The target is an acyl-CoA-binding protein from Comamonadaceae, possibly one domain of a longer chain. The site is a mostly helical surface with adjoining loops, where hydrophobic side chains lie among charged ones, and the binder is a nanobody.

Target sequence: MSDLNTAFEAAKEAALNMSERPDNQTLLKLYGLYKQGAHGDNNEPKPGFTDFVASAKWNAWNQCKGMAQDDAKQQYIDMIQELL

Starting nanobody: QVQLQESGGGLVQAGGSLTLSCAVSGLSPLIDIMGWFRQAPGKEREFVAAINIYDGSTYYTDSVKGRFTISRDNAKNTVFLQMNSLKPEDTAVYYCAAAPFLYYDNPYNPNDYRYWGQGTQVTVSS

Here is the predicted structure of the unmutated complex.
């Protein structure tokens, strides 16, 4: 297991210990980076238009399309560290 | 660490009512979804109900619609499951579960829930 993957898993756990909830824009960026890092490009169909949270999450992941998984992991780690 | 503790289980006759409670300690501000699952002997854990604690949206499995109501108490970080018109087939261990915004996609899917309680037994006799 690479040091990056270990740090990514540690950042996932550390995020759950935040003392305050980030604003929605920050949460969606974190979500997109998490999904891009964990799974790569978003190839899922867009959710129905009435499912606003699912649509926002889908868009946030889609905005990361083309970013390498390792780059997304590193950006996720860095962003979590700034929020702790 | 986030910890969930169920209470309110017990023995009740068919047609009766029970209220389950789930108290959350060590609350993470990222938790969005609280849910109830149940597992009868020899069966897989199944979804019962969930609530988004920020917008109040509720989700129910079809077999409990009209009989069970999920609700929350924001002041105490507590989620409730009101179970009315109980049937013997509702007999199961009931588990409270929670999922953070970042890591769930589907409130019906138990694999998307990060935190689980130890369960409370509900037994419905005829």
């Amino acid at each position: 297991m690479s040091d990056l993957n270990t740090a990514f898993e540690a950042a996932k756990e550390a995020a759950l210990n935040m003392s305050e909830r980030p604003d929605n824009q920050t949460l969606l960026k974190l979500y997109g980076l998490y999904k891009q890092g964990a799974h790569g490009d978003n190839n899922e169909p867009k959710p129905g238009f009435t499912d606003f949270v699912a649509s926002a999450k889908w868009n946030a992941w889609n905005q990361c399309k083309g970013m390498a998984q390792d780059d997304a992991k590193q950006q996720y780690i860095d962003m979590i560290q700034e929020l702790l | 660490q986030v910890q969930l503790q169920e209470s309110g289980g017990g023995l009740v006759q068919a047609g009766g009512s029970l209220t389950l409670s789930c108290a959350v300690s060590g609350l993470s501000p990222l938790i969005d979804i609280m849910g109830w699952f149940r597992q009868a002997p020899g069966k897989e854990r199944e979804f019962v109900a969930a609530i988004n604690i920020y917008d109040g949206s509720t989700y129910y499995t079809d077999s409990v619609k009209g009989r069970f109501t999920i609700s929350r108490d924001n002041a105490k970080n507590t989620v409730f499951l009101q179970m009315n018109s109980l049937k013997p087939e509702d007999t199961a261990v009931y588990y409270c579960a929670a999922a953070p915004f970042l890591y769930y996609d589907n409130p019906y899917n138990p694999n998307d829930y990060r935190y689980w309680g130890q369960g409370t037994q509900v037994t419905v006799s005829s």

Residues are numbered sequentially along each chain, not by an antibody scheme. All structures and binding changes here are computed predictions, and none has been measured.

At the start, the nanobody's CDR1 lies along the target's Leu16 to Arg21 stretch, and CDR2 also meets Arg21. CDR3 reaches across the helices, from target Lys12 to Tyr31 and Lys57. Each mutant is built on, and compared with, the best design so far, called the working design.

The first mutant, Y54R, replaces a CDR2 tyrosine that packs on target Arg21. It is predicted to bind better and becomes the working design. Arg54 still packs on Arg21 but brings a like charge close to it. Arginines can stack through their flat guanidinium groups, though the contacts do not clearly explain the gain.

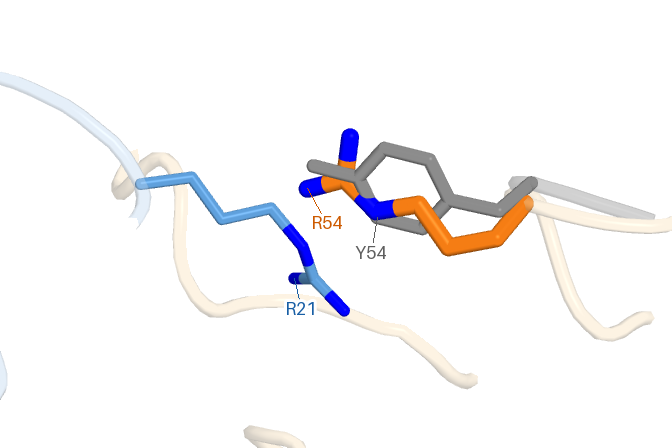
Y54R beside target Arg21, with the old side chain in gray, the new one in orange and target residues in blue. In every panel, a dashed line is a polar contact in that particular model; some don't hold up in repeat predictions, and the text doesn't count them.

P29N/R114S alters two loops. In CDR1, Pro29 packs on target Glu20 and Arg21, with a backbone hydrogen bond to the latter, while CDR3's Arg114 forms a salt bridge with Glu13 and packs on Leu16. Predicted affinity is about the same, and the working design stands. Asn29 adds hydrogen bonds to the backbone of target Met18 and Ser19. Ser114 makes no steady contact, but binder Tyr115 now packs on Leu16, so gains and losses may cancel.

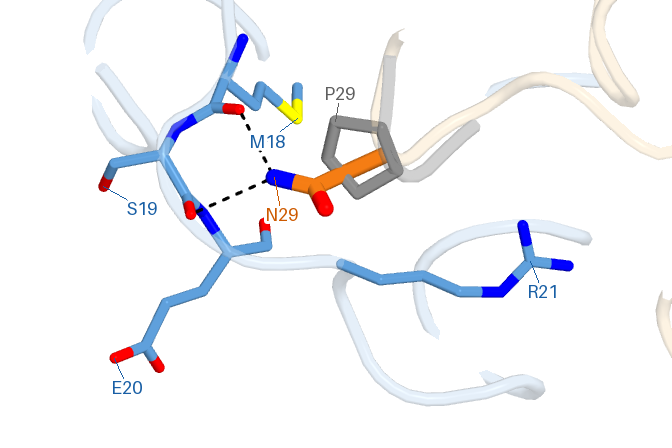
P29N with target Met18, Ser19, Glu20 and Arg21.

Y103I replaces a CDR3 tyrosine that packs on target Lys12, Leu16 and Tyr34 and hydrogen-bonds to Tyr76 and the Lys12 backbone. The calculation shows little preference, so the tyrosine stays. Ile103 keeps only the packing on Lys12 and Leu16, which suggests that hydrophobic contact here matters more than the hydroxyl's bonds.

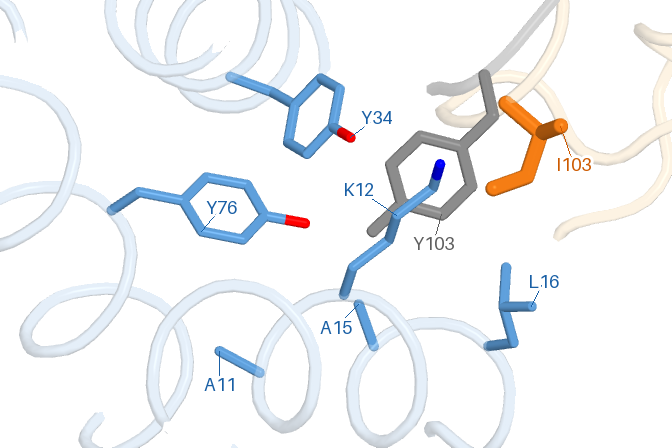
Y103I among target Ala11, Lys12, Ala15, Leu16, Tyr34 and Tyr76.

Next comes I31L/L102R/D105W/Y115W. Binder Leu102 packs on target Leu27, Leu30 and Tyr31, and Asp105 bonds to Tyr31 and pairs with Lys35. Binder Ile31 and Tyr115 only graze Arg21 and Leu16, respectively. The mutant is strongly disfavored by the calculation, which finds no reliable binding arrangement. A charge in the hydrophobic patch and a lost salt bridge are plausible causes, but the substitutions cannot be separated.

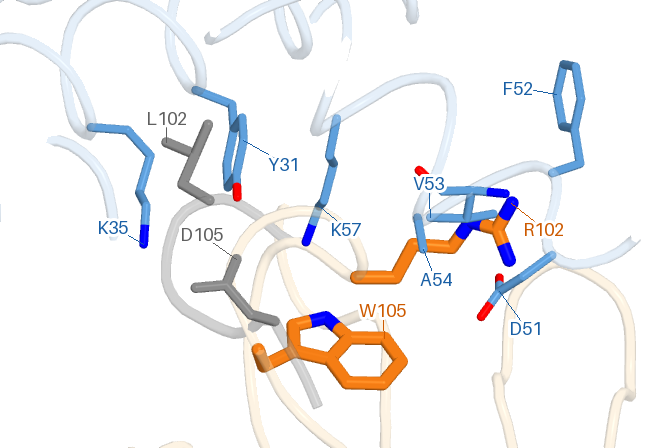
L102R and D105W laid onto the working design's pose, near target Tyr31, Lys35, Val53, Ala54 and Lys57.

In L30M/D32W, both substitutions fall in CDR1, where Leu30 packs on target Ala15 and Met18 and Asp32 forms a salt bridge with Arg21. The pair is predicted to diminish binding and is dropped. Met30 touches target Met18 and Leu27, while Trp32 merely brushes Arg21 and its surroundings. Binder Pro29 loses its bond to Arg21, and Leu102 its packing on Leu27. Giving up a charge pair for poorly seated bulk may account for this.

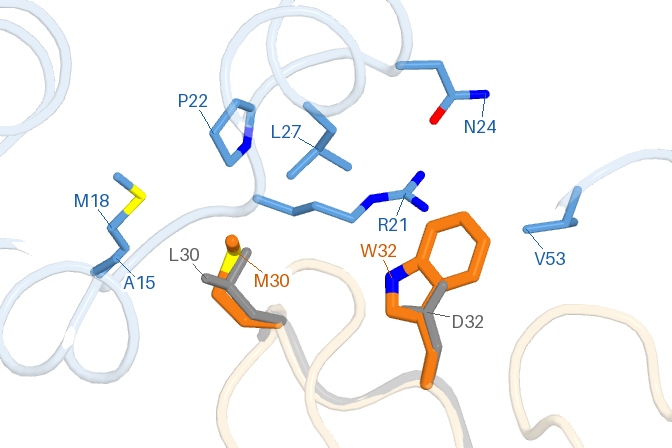
L30M and D32W with target Ala15, Met18, Arg21, Asn24 and Leu27.

Y103W/D105M changes the tyrosine lying against target Lys12, Leu16 and Tyr34, and the aspartate bonded to Tyr31 and Lys35. Predicted affinity is much lower. Trp103 retains only the packing on Lys12 and Leu16, Met105 makes glancing contacts, and binder Leu102 leaves Leu27. Since isoleucine was tolerated at 103 with similar contacts, tryptophan's size or the loss of Asp105 is the likelier cause.

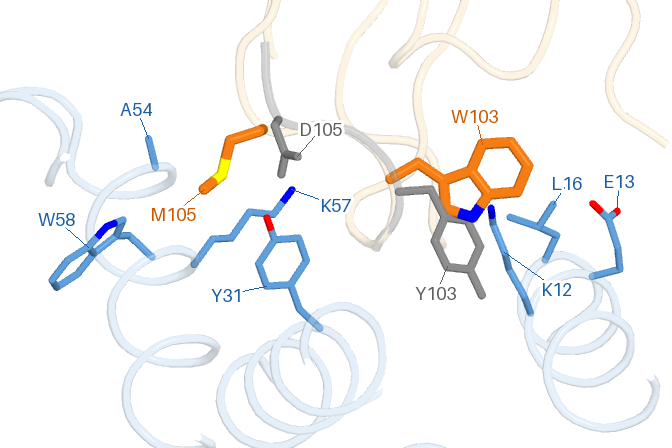
Y103W and D105M with target Lys12, Glu13, Leu16, Tyr31, Ala54 and Lys57.

P29V/P100A removes the binder prolines that rest on target Glu20 and Arg21 (Pro29) and on Leu16 (Pro100). This is predicted to boost binding, and both substitutions are carried forward. Val29 keeps the backbone bond to Arg21 and extends its packing to Met18. Ala100 hardly reaches Leu16, but binder Tyr103 now packs on Tyr76 as well. The loops may settle more closely without the proline rings, though neither substitution is tested alone.

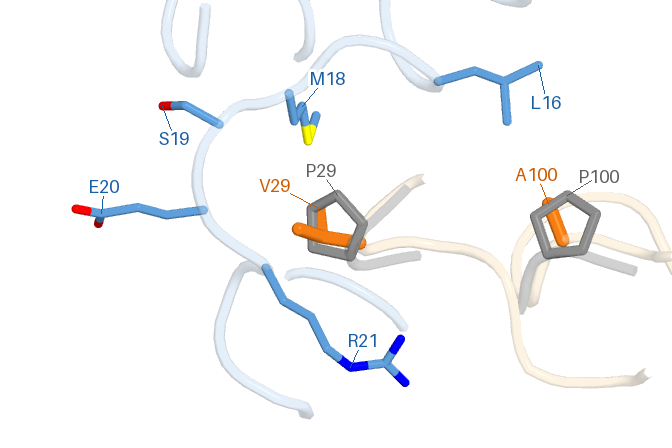
P29V and P100A with target Leu16, Met18, Ser19, Glu20 and Arg21.

R54Y/R114Y puts tyrosine in place of the binder arginine on target Arg21 and the one on Glu13 and Leu16. The mutant is predicted to bind worse, so both arginines remain. Tyr54 packs on Arg21 as it originally did, and Tyr114 keeps Leu16 but trades the Glu13 salt bridge for a hydrogen bond. Undoing Y54R could be explanation enough, given that an earlier mutant lost Arg114 without a net penalty.

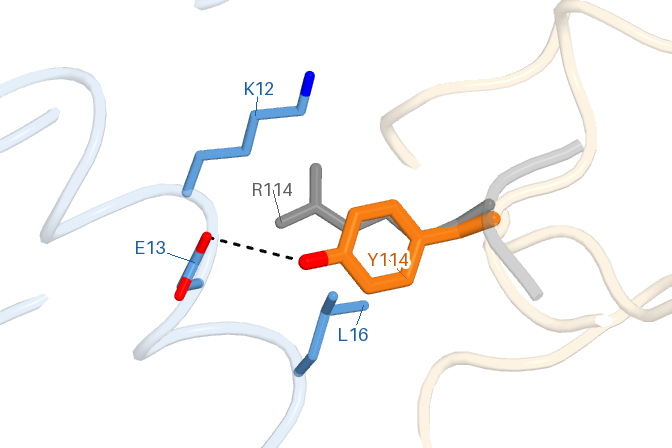
R114Y with target Lys12, Glu13 and Leu16.

In S28N/D55N/S57K/N106T, only binder Ser28 starts with a steady contact, a hydrogen bond to the backbone of target Leu16. The calculation favors this set, which becomes the working design. Asn28 packs on Leu16, Asn55 grazes Val53, and the binder's new Lys57 packs on target Asp51, while Thr106 makes no steady contact. A more positive CDR2 may suit the acidic Asp51, but no single substitution can be credited.

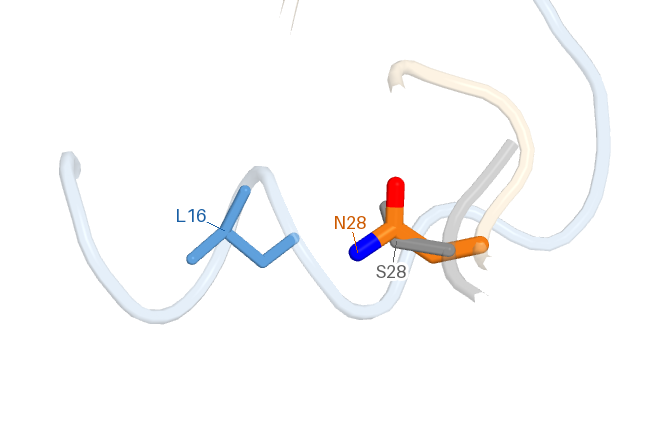
S28N beside target Leu16.

Y59R replaces a CDR2 tyrosine that also packs on target Asp51. Predicted binding is essentially unchanged, and Tyr59 is retained. Arg59 forms a salt bridge with Asp51, but binder Lys57 loses its contact there, so one basic residue appears simply to displace the other.

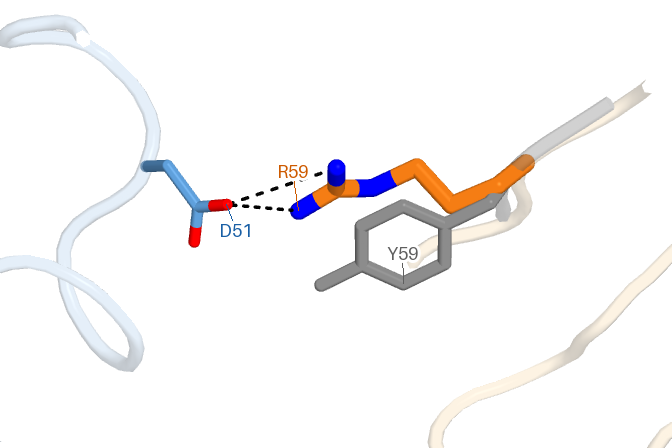
Y59R beside target Asp51.

L30R/L102N changes the binder leucine on target Ala15 and Met18 and the one on target Leu27, Leu30 and Tyr31. It is predicted to bind far worse, and no convincing complex emerges. Both leucines cover largely nonpolar surface, where polar side chains would probably shed water without finding good partners.

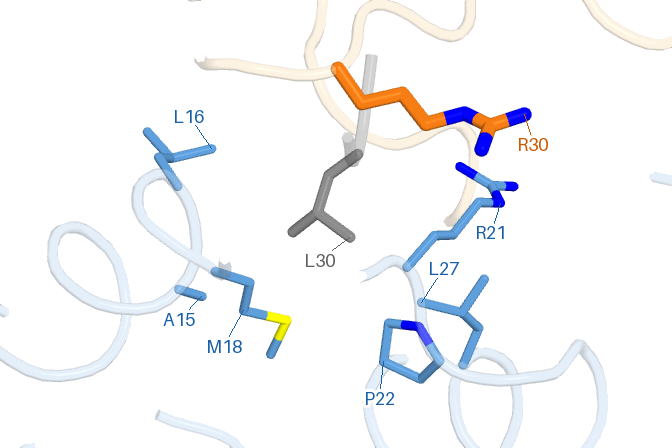
L30R laid onto the working design's pose, among target Ala15, Leu16, Met18, Arg21, Pro22 and Leu27.

N52Y/R54W/Y103W/R114L spans CDR2 and CDR3. Binder Asn52 grazes target Val53, Arg54 lies on Arg21, Tyr103 reaches from Lys12 to Tyr76, and Arg114 pairs with Glu13. Together the substitutions are predicted to diminish binding sharply. Tyr52 gains a hydrogen bond to Asp51 and packs on Val53, and Trp54 stays on Arg21. However, Trp103 loses the tyrosine's hydrogen bonds and its contact with Tyr76, and Leu114 keeps only Leu16. Tryptophan at 103 again accompanies a large drop, although the loss of Arg54 may contribute.

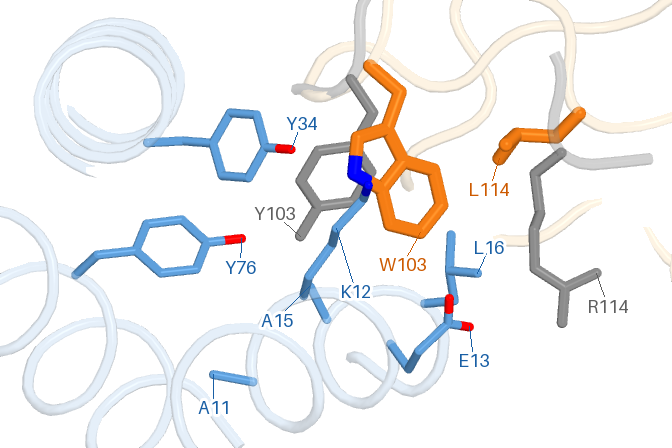
Y103W and R114L with target Lys12, Glu13, Leu16, Tyr34 and Tyr76.

L30W/K57N replaces binder Leu30, on target Ala15 and Met18, and binder Lys57, on Asp51. Predicted affinity falls a long way. Trp30 bonds to the Ala15 backbone and spreads to target Leu16, Pro22, Leu27 and Leu30, while Asn57 loses Asp51. Meanwhile binder Val29 shifts from Met18 to Ser19, Leu102 loses Leu27, and Tyr103 stops packing on Tyr76. The large ring seems to win its contacts at its neighbors' expense.

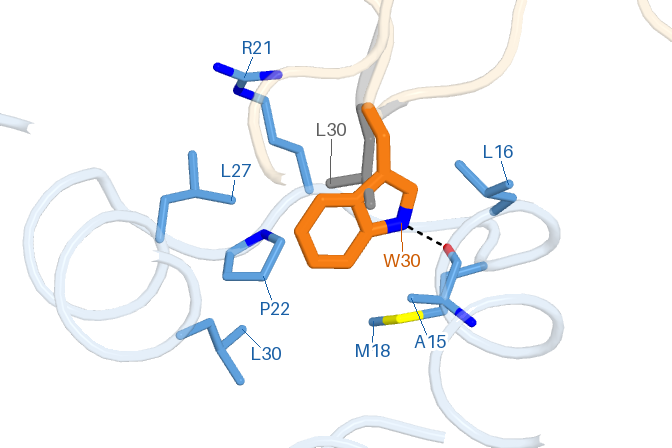
L30W among target Ala15, Leu16, Met18, Arg21, Pro22, Leu27 and Leu30.

N28Y/N55F/L102K/Y104T touches every CDR. Binder Asn28 packs on target Leu16, Asn55 brushes Val53, Leu102 sits on the patch around Leu27, and the Tyr104 backbone bonds to target Lys57. The calculation strongly disfavors the mutant and cannot place it with confidence. Lysine at 102 is a likely contributor, as the other mutants with polar residues there also lack a dependable pose.

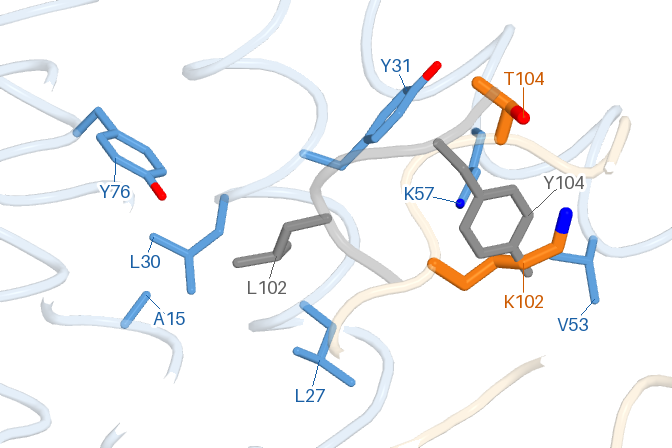
L102K and Y104T laid onto the working design's pose, near target Leu27, Leu30, Tyr31, Val53 and Lys57.

L30V/Y104D shortens the binder leucine on target Ala15 and Met18 and replaces the tyrosine whose backbone bonds to target Lys57. This mutant is predicted to bind much worse, with no trustworthy pose. Valine may be too short for its niche, or aspartate a poor stand-in for the aromatic ring.

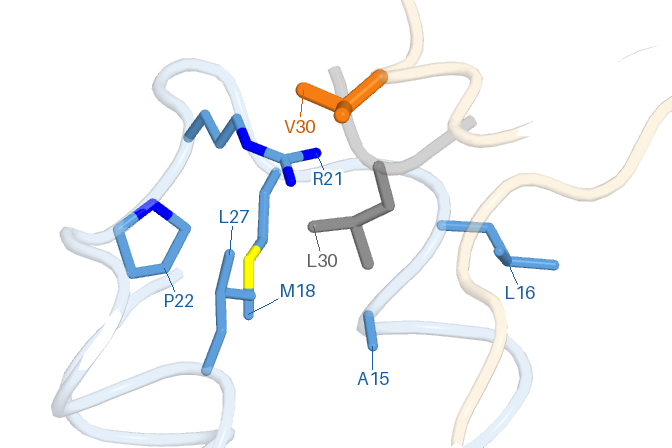
L30V laid onto the working design's pose, among target Ala15, Leu16, Met18, Arg21, Pro22 and Leu27.

Y104S changes that same tyrosine alone, a residue whose only steady contact is the backbone bond to target Lys57. Predicted affinity is lower, and the tyrosine stays. Ser104 keeps that bond and adds another to target Lys57, yet binder Leu30 loses its packing on Met18. The local contacts do not explain the drop, and the ring may instead help hold CDR3 in shape.

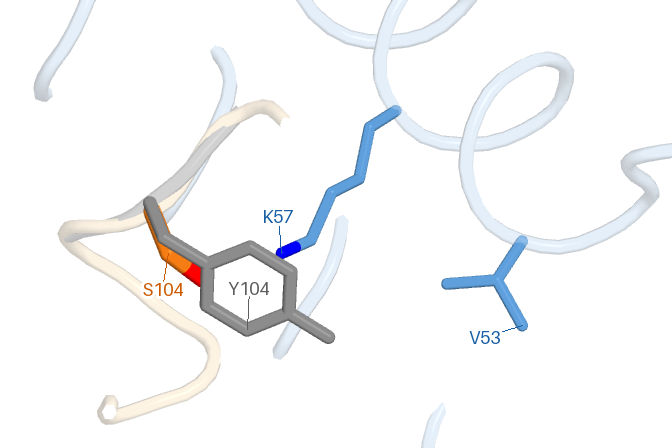
Y104S with target Val53 and Lys57.

V29G/Y115R replaces binder Val29, which packs on target Met18, Glu20 and Arg21, and Tyr115, which skims Leu16. The calculation disfavors it heavily. Gly29 keeps only the backbone bond to Arg21. Arg115 gains a salt bridge with Glu13 and packs on Leu16, but binder Lys57 loses Asp51. Lost packing and a floppier CDR1 probably outweigh the new charge pair.

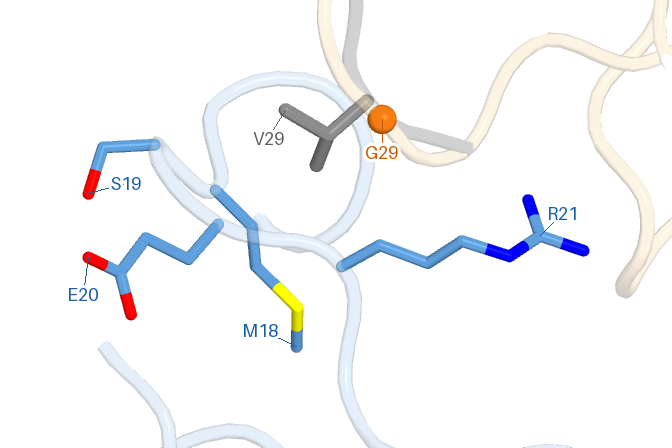
V29G with target Met18, Ser19, Glu20 and Arg21.

The best design overall carries S28N/P29V/Y54R/D55N/S57K/P100A/N106T. It is predicted to bind far better than the starting nanobody, with a confidently modelled interface.

Final nanobody: QVQLQESGGGLVQAGGSLTLSCAVSGLNVLIDIMGWFRQAPGKEREFVAAINIRNGKTYYTDSVKGRFTISRDNAKNTVFLQMNSLKPEDTAVYYCAAAAFLYYDTPYNPNDYRYWGQGTQVTVSS

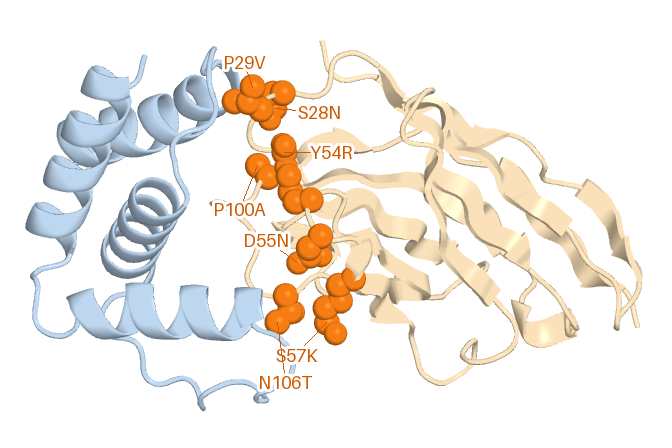
The final complex, with the target in pale blue, the binder in pale orange and side chains that differ from the start as orange spheres.

Against this target, the predictions favor a core of moderately sized hydrophobic side chains: binder Leu30 on target Ala15 and Met18, and Leu102 on target Leu27, Leu30 and Tyr31. Every mutant altering either leucine is disfavored, though each carries other substitutions too. Binder Phe101, never varied, packs on target Leu27, Leu28 and Lys57. Position 103 accepts tyrosine or isoleucine against Lys12 and Leu16, position 104 prefers tyrosine, and position 29 appears to need a side chain against the Met18 to Arg21 loop, with valine in the best design.

Around that core, the predictions favor arginine over tyrosine at binder position 54, and support keeping Asp32 opposite target Arg21, Asp105 opposite Lys35 and a basic residue near Asp51. Binder Arg114's salt bridge to Glu13 looks less essential. They argue against polar residues at 102, tryptophan at 30 or 103, glycine at 29, and extra contacts that dislodge the packing already in place.